# Designing a minibinder for a Mesorhizobium DUF427 protein

The target is a DUF427 domain-containing protein from an unclassified Mesorhizobium.

Target sequence: MQGSEAISRRPIGGMSIEPFLGTVTVRFSDAIVAATDRAKVLREEGHEPVFYIPFEDIYFDLFEKTNTTSECALKGTASYWRVHAVGGSADDFMWAYETPDTAALAIARHGAFDPKRARIDVDPKEDKRHTPHVME

Starting binder: GLEESKLFINLLIELLKEQLEENEDDEKFRIFLSNLIEYLKDVLDEGDEEAFEDLFDQLSYIASNEYQEELSEILERAKQKANEAEEEEEEQ

Backbone model:
Amino acid sequence: MQGSEAISRRPIGGMSIEPFLGTVTVRFSDAIVAATDRAKVLREEGHEPVFYIPFEDIYFDLFEKTNTTSECALKGTASYWRVHAVGGSADDFMWAYETPDTAALAIARHGAFDPKRARIDVDPKEDKRHTPHVME
Amino acid sequence: GLEESKLFINLLIELLKEQLEENEDDEKFRIFLSNLIEYLKDVLDEGDEEAFEDLFDQLSYIASNEYQEELSEILERAKQKANEAEEEEEEQ
Repeated sequence: MQGSEAISRRPIGGMSIEPFLGTVTVRFSDAIVAATDRAKVLREEGHEPVFYIPFEDIYFDLFEKTNTTSECALKGTASYWRVHAVGGSADDFMWAYETPDTAALAIARHGAFDPKRARIDVDPKEDKRHTPHVME
Repeated sequence: GLEESKLFINLLIELLKEQLEENEDDEKFRIFLSNLIEYLKDVLDEGDEEAFEDLFDQLSYIASNEYQEELSEILERAKQKANEAEEEEEEQ
């Protein structure tokens, strides 16, 4: 049985990016706007984990790129998207690093979602064979 | 075409893994290599033309910046190996 916990966890500047084993579904209001079984999870010291979803699993027809950007010393320049659905829209709902710096190459072609505006449902792969400390 | 791109990317991954073995003392470079390998695997899994186009754009961006000389050399070696593999198939 191969129970590899980390795929060579080597943080740069206190940041790591690892594949997430399971599914992630993102909703705005009642609409699913992204769903994947190939998410990445980005961890930084002092921050909550952030799930990054491959672009191919994001329903971009619902999104409009805006002029908002931000800078991160380790990841590069983030671009931002507004989401549209029946009954409303939300600014800065999704961001992505379209040309990430080398420390963040693993999230190239992935988008992340603002947890204050998005409902993010995370369903880890069945873990009957996981380590004991995933048990309560 | 798509098959030629997949061959090139698989050869590139092989060469990058060799670089990891050859550069045990350069932690920053090793992290870069590992991240690039992961990205290449993501592109192979997606397997469409847009993913390959974005990959080549990103490689060009990287080659203009931090690892210009190293990446250019590895890319040329991958291209050479891909050409050699095609020649062997034609001779058989």

Every structure and binding outcome here is a prediction, and nothing was measured.

## Mutant 1

Q: The starting binder, our first template, has no reliable docking pose. Tryptophan in place of its Asn35 and valine in place of Leu36, both in helix 2: good idea or bad idea for binding?

A: Bad idea; predicted binding drops, and the template stays. The mutant has no reliable pose either, so contacts cannot explain the drop.

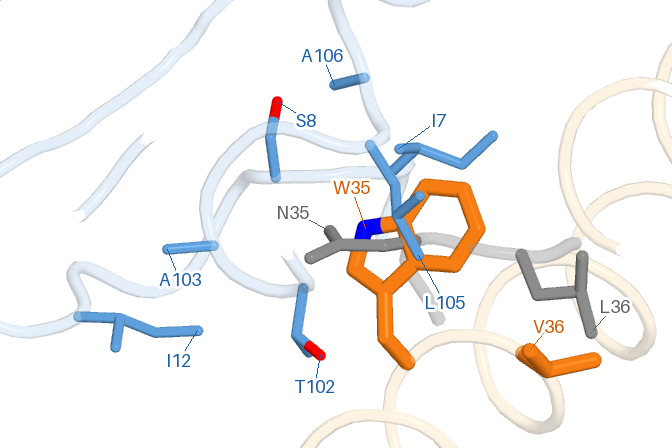
Tryptophan in place of Asn35 and valine in place of Leu36 near target Ala103, Leu105 and Ala106, with old side chains gray, new ones orange and target residues blue. Only one of the repeated predictions is pictured each time, with dashes for its possible hydrogen bonds; the text follows the consensus of the predictions, so the two can differ.

## Mutant 2

Q: Still without a pose to consult, would arginine in place of Asp45 (helix 2), lysine in place of Tyr61 (helix 3) and phenylalanine in place of Tyr67 (a loop) hurt binding?

A: No, they should help, and this becomes the template. A pose emerges, with Arg45 against target Arg38 and Lys61 against target Thr99, while Phe67 finds no lasting partner. Extra positive charge may suit the target's nearby acidic residues, but no replacement is tested alone.

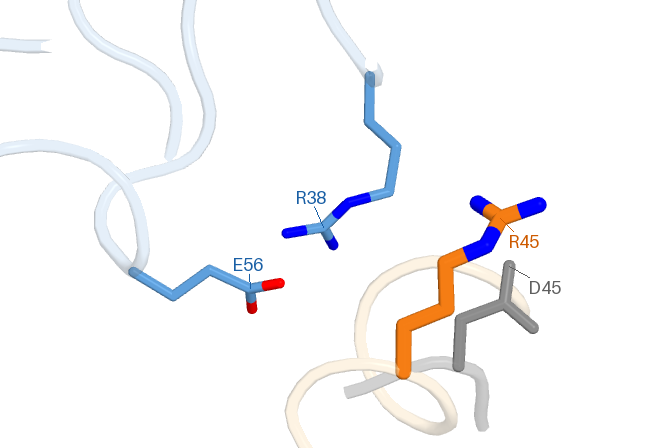
Arginine in place of Asp45, with target Arg38 and Glu56.

## Mutant 3

Q: In helix 2, Glu38 grazes target Pro19, Lys40 and Ala106, and Tyr39 rests on target Leu105 and Ala108. True or false: aspartate in place of Glu38 and phenylalanine in place of Tyr39 would cost some binding.

A: True, binding is predicted to weaken, so neither is kept. Phe39 retains tyrosine's partners, but the shorter Asp38 misses Pro19, and binder Gln58 loses its hydrogen bond to the target's Pro100 backbone. Reduced reach at 38 is a plausible cause.

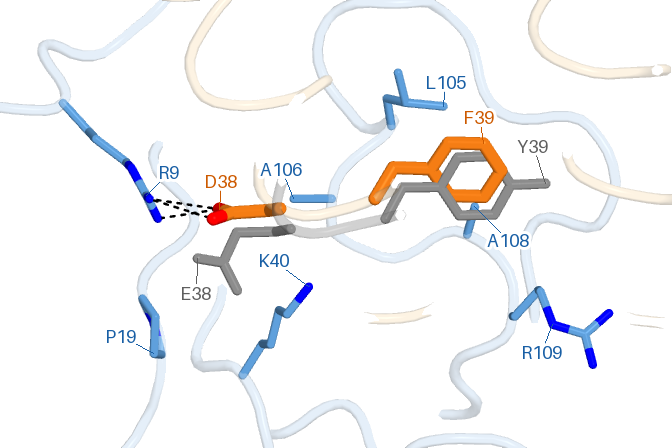
Aspartate in place of Glu38 and phenylalanine in place of Tyr39, with target Pro19, Lys40, Leu105 and Ala108.

## Mutant 4

Q: Arg45 leans on target Arg38, while Glu46 forms a salt bridge with target Arg109 but sits near the like-charged target Glu56. With leucine in place of Arg45 and arginine in place of Glu46, how does affinity compare with the template's?

A: The mutant outperforms it in the prediction and takes over. Leu45 only brushes Arg38, and Arg46 pairs with Glu56 while facing Arg109's like charge. Binder Ile31 and Asn35 settle onto target Ala103, and Asn35 onto Ala104. Since position 46 merely swaps partners, that added packing may explain the gain.

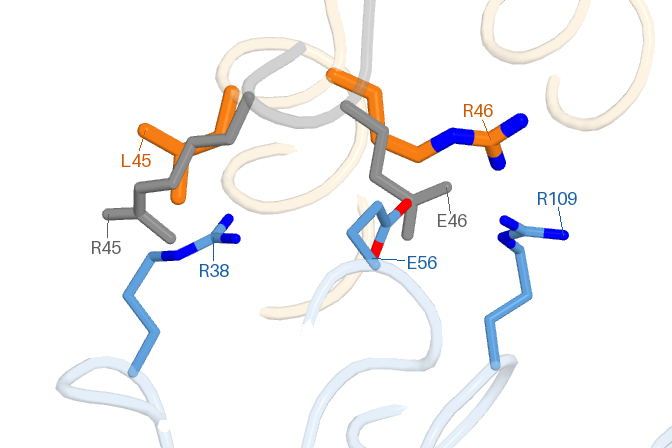
Leucine in place of Arg45 and arginine in place of Glu46, with target Arg38, Glu56 and Arg109.

## Mutant 5

Q: Along helix 2, Glu27 touches target Ile12 and hydrogen-bonds to the Gly13 backbone, Ile31 contacts target Ile12 and Ala103, and Arg46 pairs with target Glu56. How is binding affected by leucine in place of both Glu27 and Ile31, with glutamine in place of Arg46?

A: Very negatively, in the model; the template stands. No dependable pose remains. Leucine's side chain cannot hydrogen-bond and glutamine cannot form a salt bridge, but the blame cannot be apportioned.

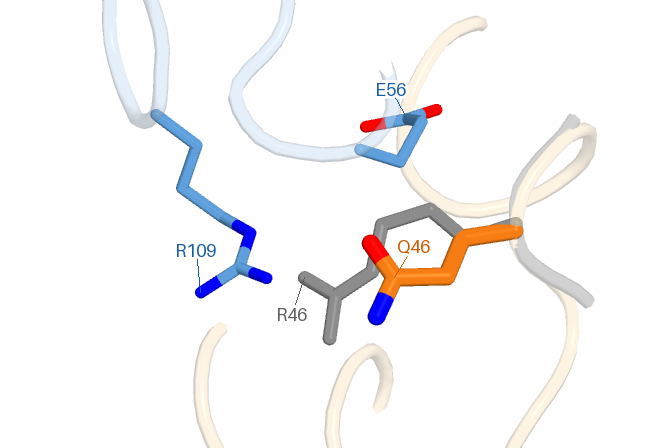
Glutamine in place of Arg46, with target Glu56 and Arg109.

## Mutant 6

Q: Tyr39 lies on target Leu105 and Ala108, Leu45 skims target Arg38, and Gln58 in helix 3 meets target Leu105. Should I expect phenylalanine in place of Tyr39, arginine in place of Leu45 and isoleucine in place of Gln58 to leave binding intact, or change it?

A: Expect a change for the better; all three carry forward. Phe39 and Ile58 keep the same partners, Arg45 rests on Arg38 again, and binder Glu50 gains a salt bridge with target Arg109. Less polar surroundings probably suit Leu105. Phe39's presence here also points suspicion at Asp38 in mutant 3.

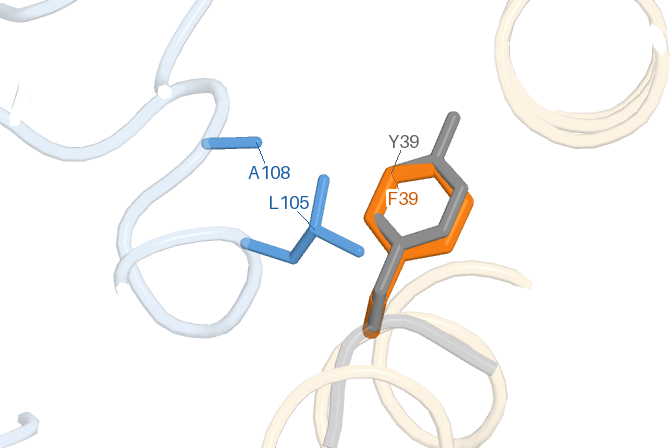
Phenylalanine in place of Tyr39, with target Leu105 and Ala108.

## Mutant 7

Q: Arg46 pairs with target Glu56, and Ile62 in helix 3 lightly touches target Thr102 and Leu105. Histidine in place of Arg46 and threonine in place of Ile62: good idea or bad idea?

A: Bad idea; predicted binding falls sharply, and both are dropped. The pose shifts, His46 hydrogen-bonds to target Arg38, and binder Ile31 and Asn35 lose target Ala103. New contacts appear elsewhere, but apparently cannot offset the missing salt bridge and a more polar residue beside Leu105.

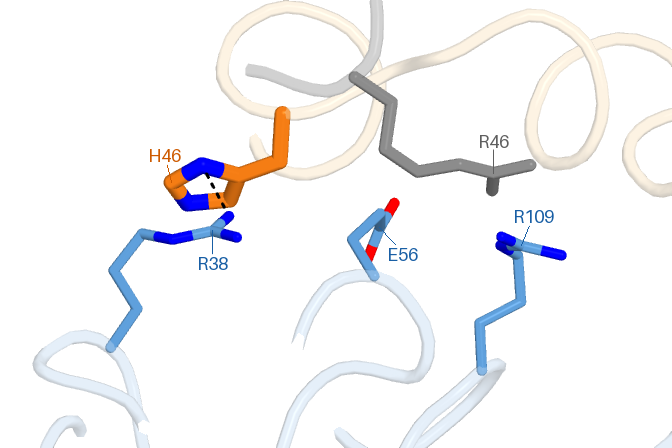
Histidine in place of Arg46, with target Arg38, Glu56 and Arg109.

## Mutant 8

Q: Glu27 now has no steady partner, Glu38 lies against target Pro19 and Ala106, and Arg46 still pairs with target Glu56. Would tyrosine in place of Glu27, threonine in place of Glu38 and aspartate in place of Arg46 hurt binding?

A: Yes, they are predicted to hurt badly, and the template is unchanged. The mutant has no trustworthy pose. Short side chains at 38 and 46 may fail to reach their partners, though Tyr27 could contribute too.

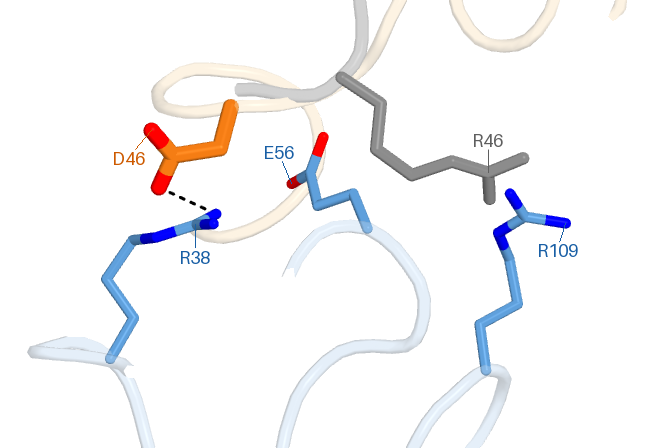
Aspartate in place of Arg46, with target Arg38, Glu56 and Arg109.

## Mutant 9

Q: Leu36 contacts target Leu105, and Ile62 grazes both that residue and target Thr102. True or false: phenylalanine in place of Leu36 and leucine in place of Ile62 would cost some binding.

A: False; the mutant gains predicted binding and becomes the template. Phe36 stays on Leu105, binder Phe32 joins it, and Leu62 just brushes Thr102. A fuller aromatic cradle around the hydrophobic Leu105 is a likely reason, although the replacements are not separated.

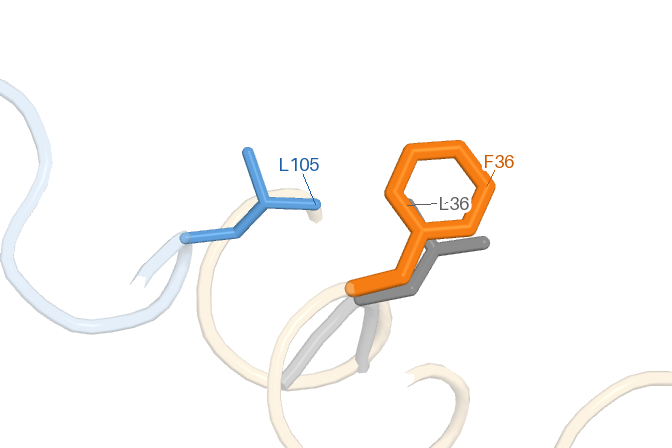
Phenylalanine in place of Leu36, with target Leu105.

## Mutant 10

Q: Ser34 in helix 2 makes no regular target contact, and Arg46 now lies against the like-charged target Arg109. With glycine in place of Ser34 and glutamate in place of Arg46, how does affinity compare with the template's?

A: It falls far short in the prediction, so the template stays. Glu46 forms a salt bridge with Arg109, albeit near target Glu56. However, binder Ile31 and Asn35 lose packing on target Ala103, and Asn35 on Ala104. Glycine tends to destabilize helices and may loosen this stretch.

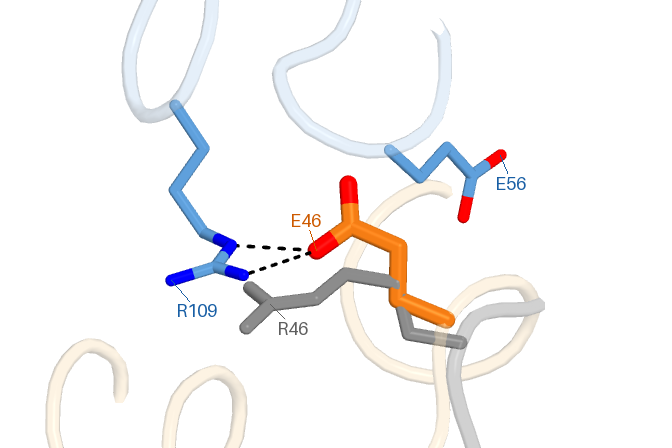
Glutamate in place of Arg46, with target Glu56 and Arg109.

## Mutant 11

Q: Phe36 covers target Leu105, Glu38 meets target Pro19 and Ala106, and Asp54 in helix 3 pairs with target Arg109. How is binding affected by arginine in place of Phe36, alanine in place of Glu38 and asparagine in place of Asp54?

A: Very negatively, by prediction, and none is kept. The model cannot place the binder with confidence. Putting charge beside Leu105, trimming position 38 or neutralizing Arg109's partner could each be responsible.

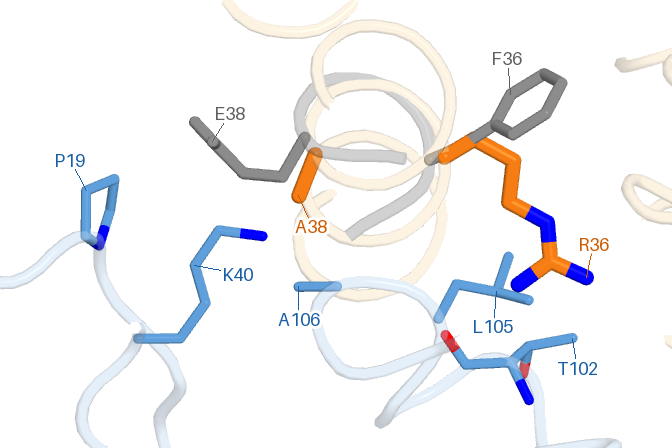
Arginine in place of Phe36 and alanine in place of Glu38, overlaid on the template's pose with target Pro19, Leu105 and Ala106.

## Mutant 12

Q: Phe39 sits on target Leu105 and Ala108, and Asp42, also in helix 2, forms a salt bridge with target Lys40. Should I expect methionine in place of Phe39 and glutamate in place of Asp42 to leave binding intact, or change it?

A: Expect a large change for the worse; the template remains. No convincing pose survives, although both replacements are conservative. The site may need a rigid ring at 39, a short acid at 42, or both.

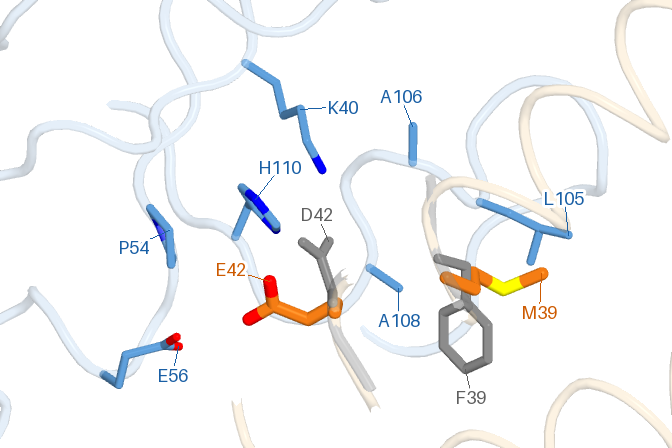
Methionine in place of Phe39 and glutamate in place of Asp42, overlaid on the template's pose with target Lys40, Leu105 and Ala108.

## Mutant 13

Q: Ile31 touches target Ala103, while the terminal Gly1 and helix 3's Asp57 lack steady partners. Serine in place of Gly1, phenylalanine in place of Ile31 and arginine in place of Asp57: good idea or bad idea?

A: Bad idea; computed binding drops, and the mutant is set aside. Phe31 adds target Met15 and Arg57 reaches target Thr99, but binder Asn35 loses packing on target Ala103 and Ala106. The bulky ring may nudge Asn35, one helical turn away, out of position.

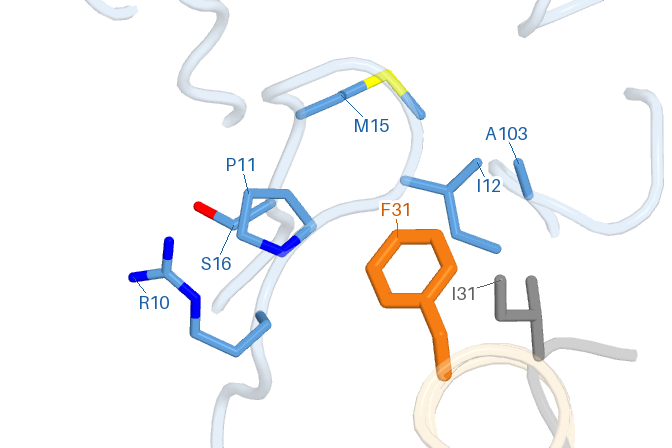
Phenylalanine in place of Ile31, with target Met15 and Ala103.

## Mutant 14

Q: Glu38 rests on target Pro19 and Ala106, while Glu53 in helix 3 holds no target contact. Would aspartate in place of Glu38 and lysine in place of Glu53 hurt binding?

A: Yes, the predicted harm is large, and both are discarded. Asp38 merely grazes target Lys40, Lys53 finds no partner, and binder Ile31 and Asn35 lose packing on target Ala103. As in mutant 3, glutamate's length seems useful, though the charge reversal at 53 may also matter.

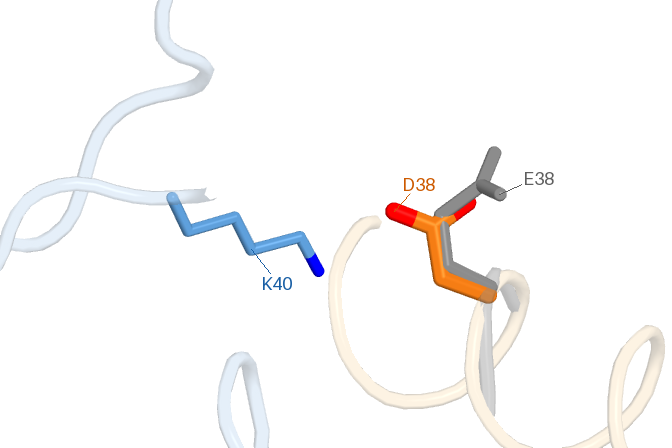
Aspartate in place of Glu38 near target Lys40, with the template overlaid on the mutant's pose.

## Mutant 15

Q: Phe32 in helix 2 spans target Thr102 and Leu105, and Leu62 skims Thr102. True or false: leucine in place of Phe32 and methionine in place of Leu62 would cost some binding.

A: True, much predicted binding is lost, so the template holds. Leu32 touches Thr102 and target Ala103 but leaves Leu105, which Met62 only brushes. Binder Asn35 also loses its hydrogen bond to the Leu105 backbone. The larger ring probably helps seat this target loop.

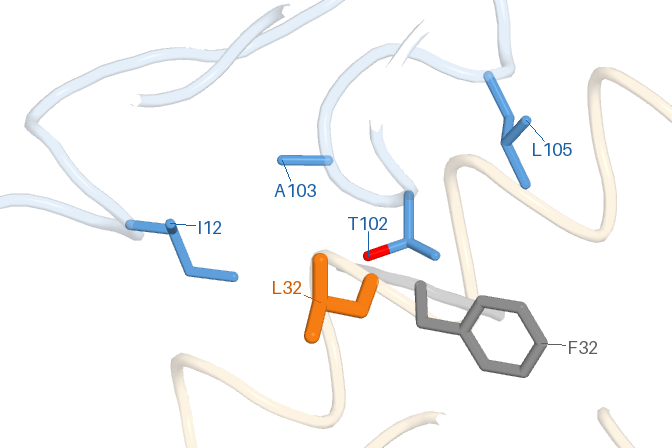
Leucine in place of Phe32, with target Thr102, Ala103 and Leu105.

## Mutant 16

Q: Arg46 lies against target Arg109, and Asp57 has no steady partner. With glutamate in place of Arg46 and arginine in place of Asp57, how does affinity compare with the template's?

A: The mutant is predicted to outperform it, and becomes the new template. Glu46 pairs with Arg109, which binder Glu50 releases, and Arg57 hydrogen-bonds to target Thr99 and the Glu98 backbone. Relieved repulsion and a new anchor plausibly help. Both replacements appear in earlier losers, suggesting that Gly34 is the problem in mutant 10, and Phe31 or Ser1 in mutant 13.

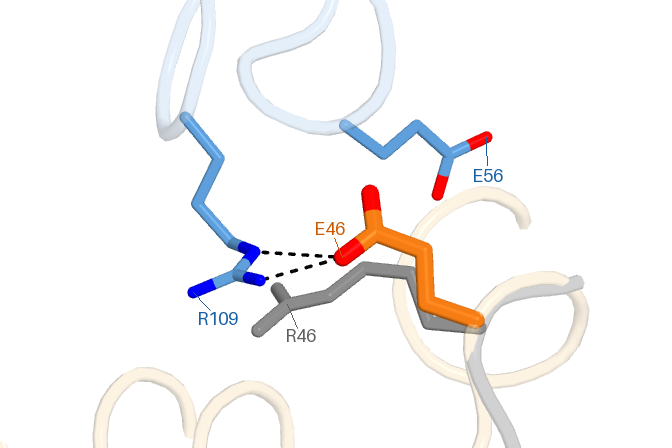
Glutamate in place of Arg46, with target Glu56 and Arg109.

## Mutant 17

Q: Asn65, in the loop after helix 3, makes glancing contact with target Thr102. How is binding affected by serine in place of Asn65?

A: Positively, in the model, and serine is kept. This lone replacement earns the credit, yet Ser65 touches Thr102 just as lightly, so the contacts do not explain the gain.

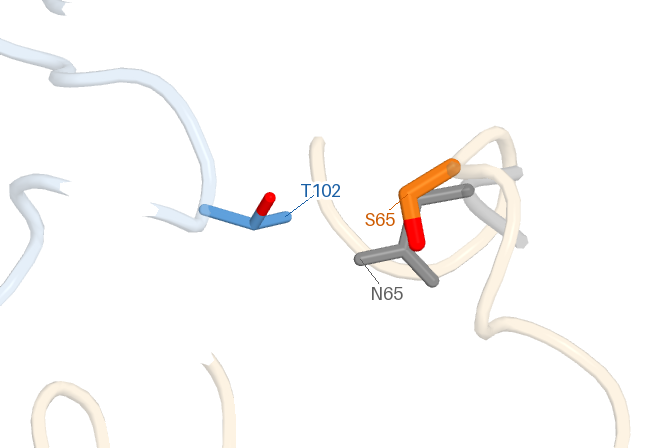
Serine in place of Asn65, with target Thr102.

## Mutant 18

Q: Phe32 contacts target Thr102 and Leu105, while Lys61 hydrogen-bonds to the target's Thr99 backbone and pairs with its Asp101. Should I expect valine in place of Phe32 and arginine in place of Lys61 to leave binding intact, or change it?

A: Expect it to become much worse; the template stays. Val32 misses Leu105, and Arg61 rests on Thr99 without lysine's polar bonds. Binder Asn35 also loses packing on target Ala103 and Ala104. Size at 32 and geometry at 61 may both matter.

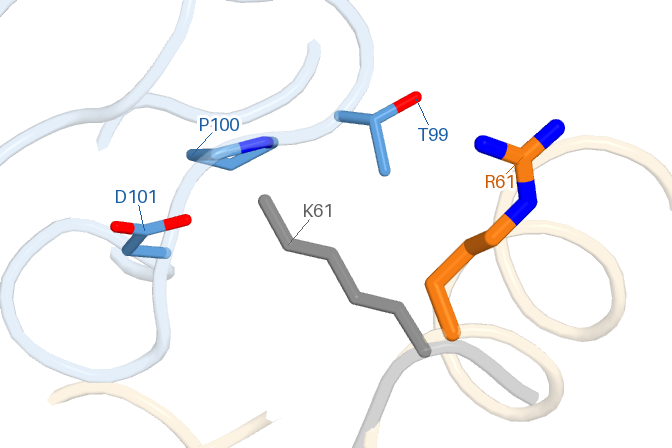
Arginine in place of Lys61, with target Thr99, Pro100 and Asp101.

## Mutant 19

Q: Arg57 hydrogen-bonds to the target's Glu98 backbone, and Ser65 brushes target Thr102. Histidine in place of Arg57 and asparagine in place of Ser65: good idea or bad idea?

A: Bad idea; predicted binding drops steeply, and neither is kept. His57, probably too short for Glu98, only grazes target Thr99. Binder Lys61 loses its bonds to target Thr99 and Asp101, and Phe67 leaves Thr102. Restoring Asn65 also undoes mutant 17's improvement, so both replacements may contribute.

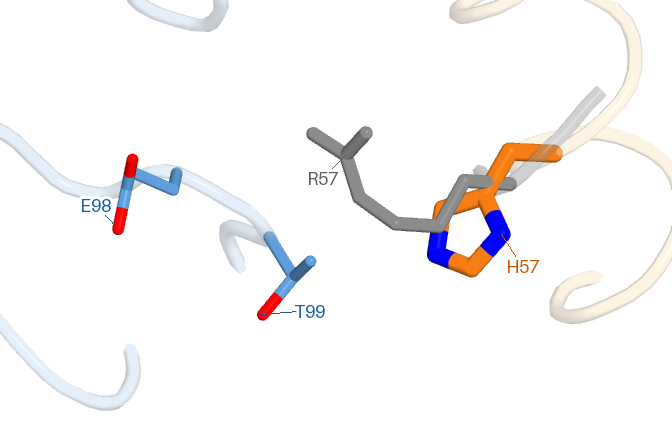
Histidine in place of Arg57, with target Glu98 and Thr99.

## What the predictions favor

Mutant 17 is the best design overall, with a confidently modelled interface and far better predicted binding than the start.

Final binder: GLEESKLFINLLIELLKEQLEENEDDEKFRIFLSNFIEFLKDVLREGDEEAFEDLFRILSKLASSEFQEELSEILERAKQKANEAEEEEEEQ

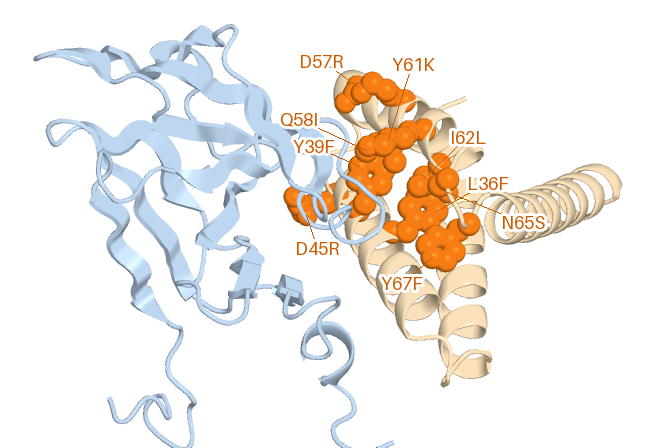
The final complex, with the target pale blue, the binder pale orange and side chains that differ from the start as orange spheres.

The predictions favor a hydrophobic cradle for target Leu105, built from phenylalanines at binder positions 32, 36 and 39 and leucine at 62. Beside it, Asn35 hydrogen-bonds to the backbone of target Ala103, Leu105 and Ala106, and Ile31 covers target Ile12 and Ala103. Asn35 never changes in a posed mutant, but its contacts erode in many that fare worse.

Around this core, the favored residues are Asp42 for target Lys40, Arg45 for target Glu56, and Glu46 and Asp54 for target Arg109. Arginine also serves at 46, where the target offers both charges. Arg57 and Lys61 hold the target loop from Glu98 to Asp101, with Ile58 against its Thr99. Glutamate is preferred at 38 and serine at 65.

Most replacements come in groups, so the warnings are tentative. The predictions argue against smaller or charged residues in the cradle, shorter ones at 38 or 57, a bulky ring at 31 and glycine within helix 2. Even keeping the charge, with glutamate at 42 or arginine at 61, may lose the fit this target appears to need.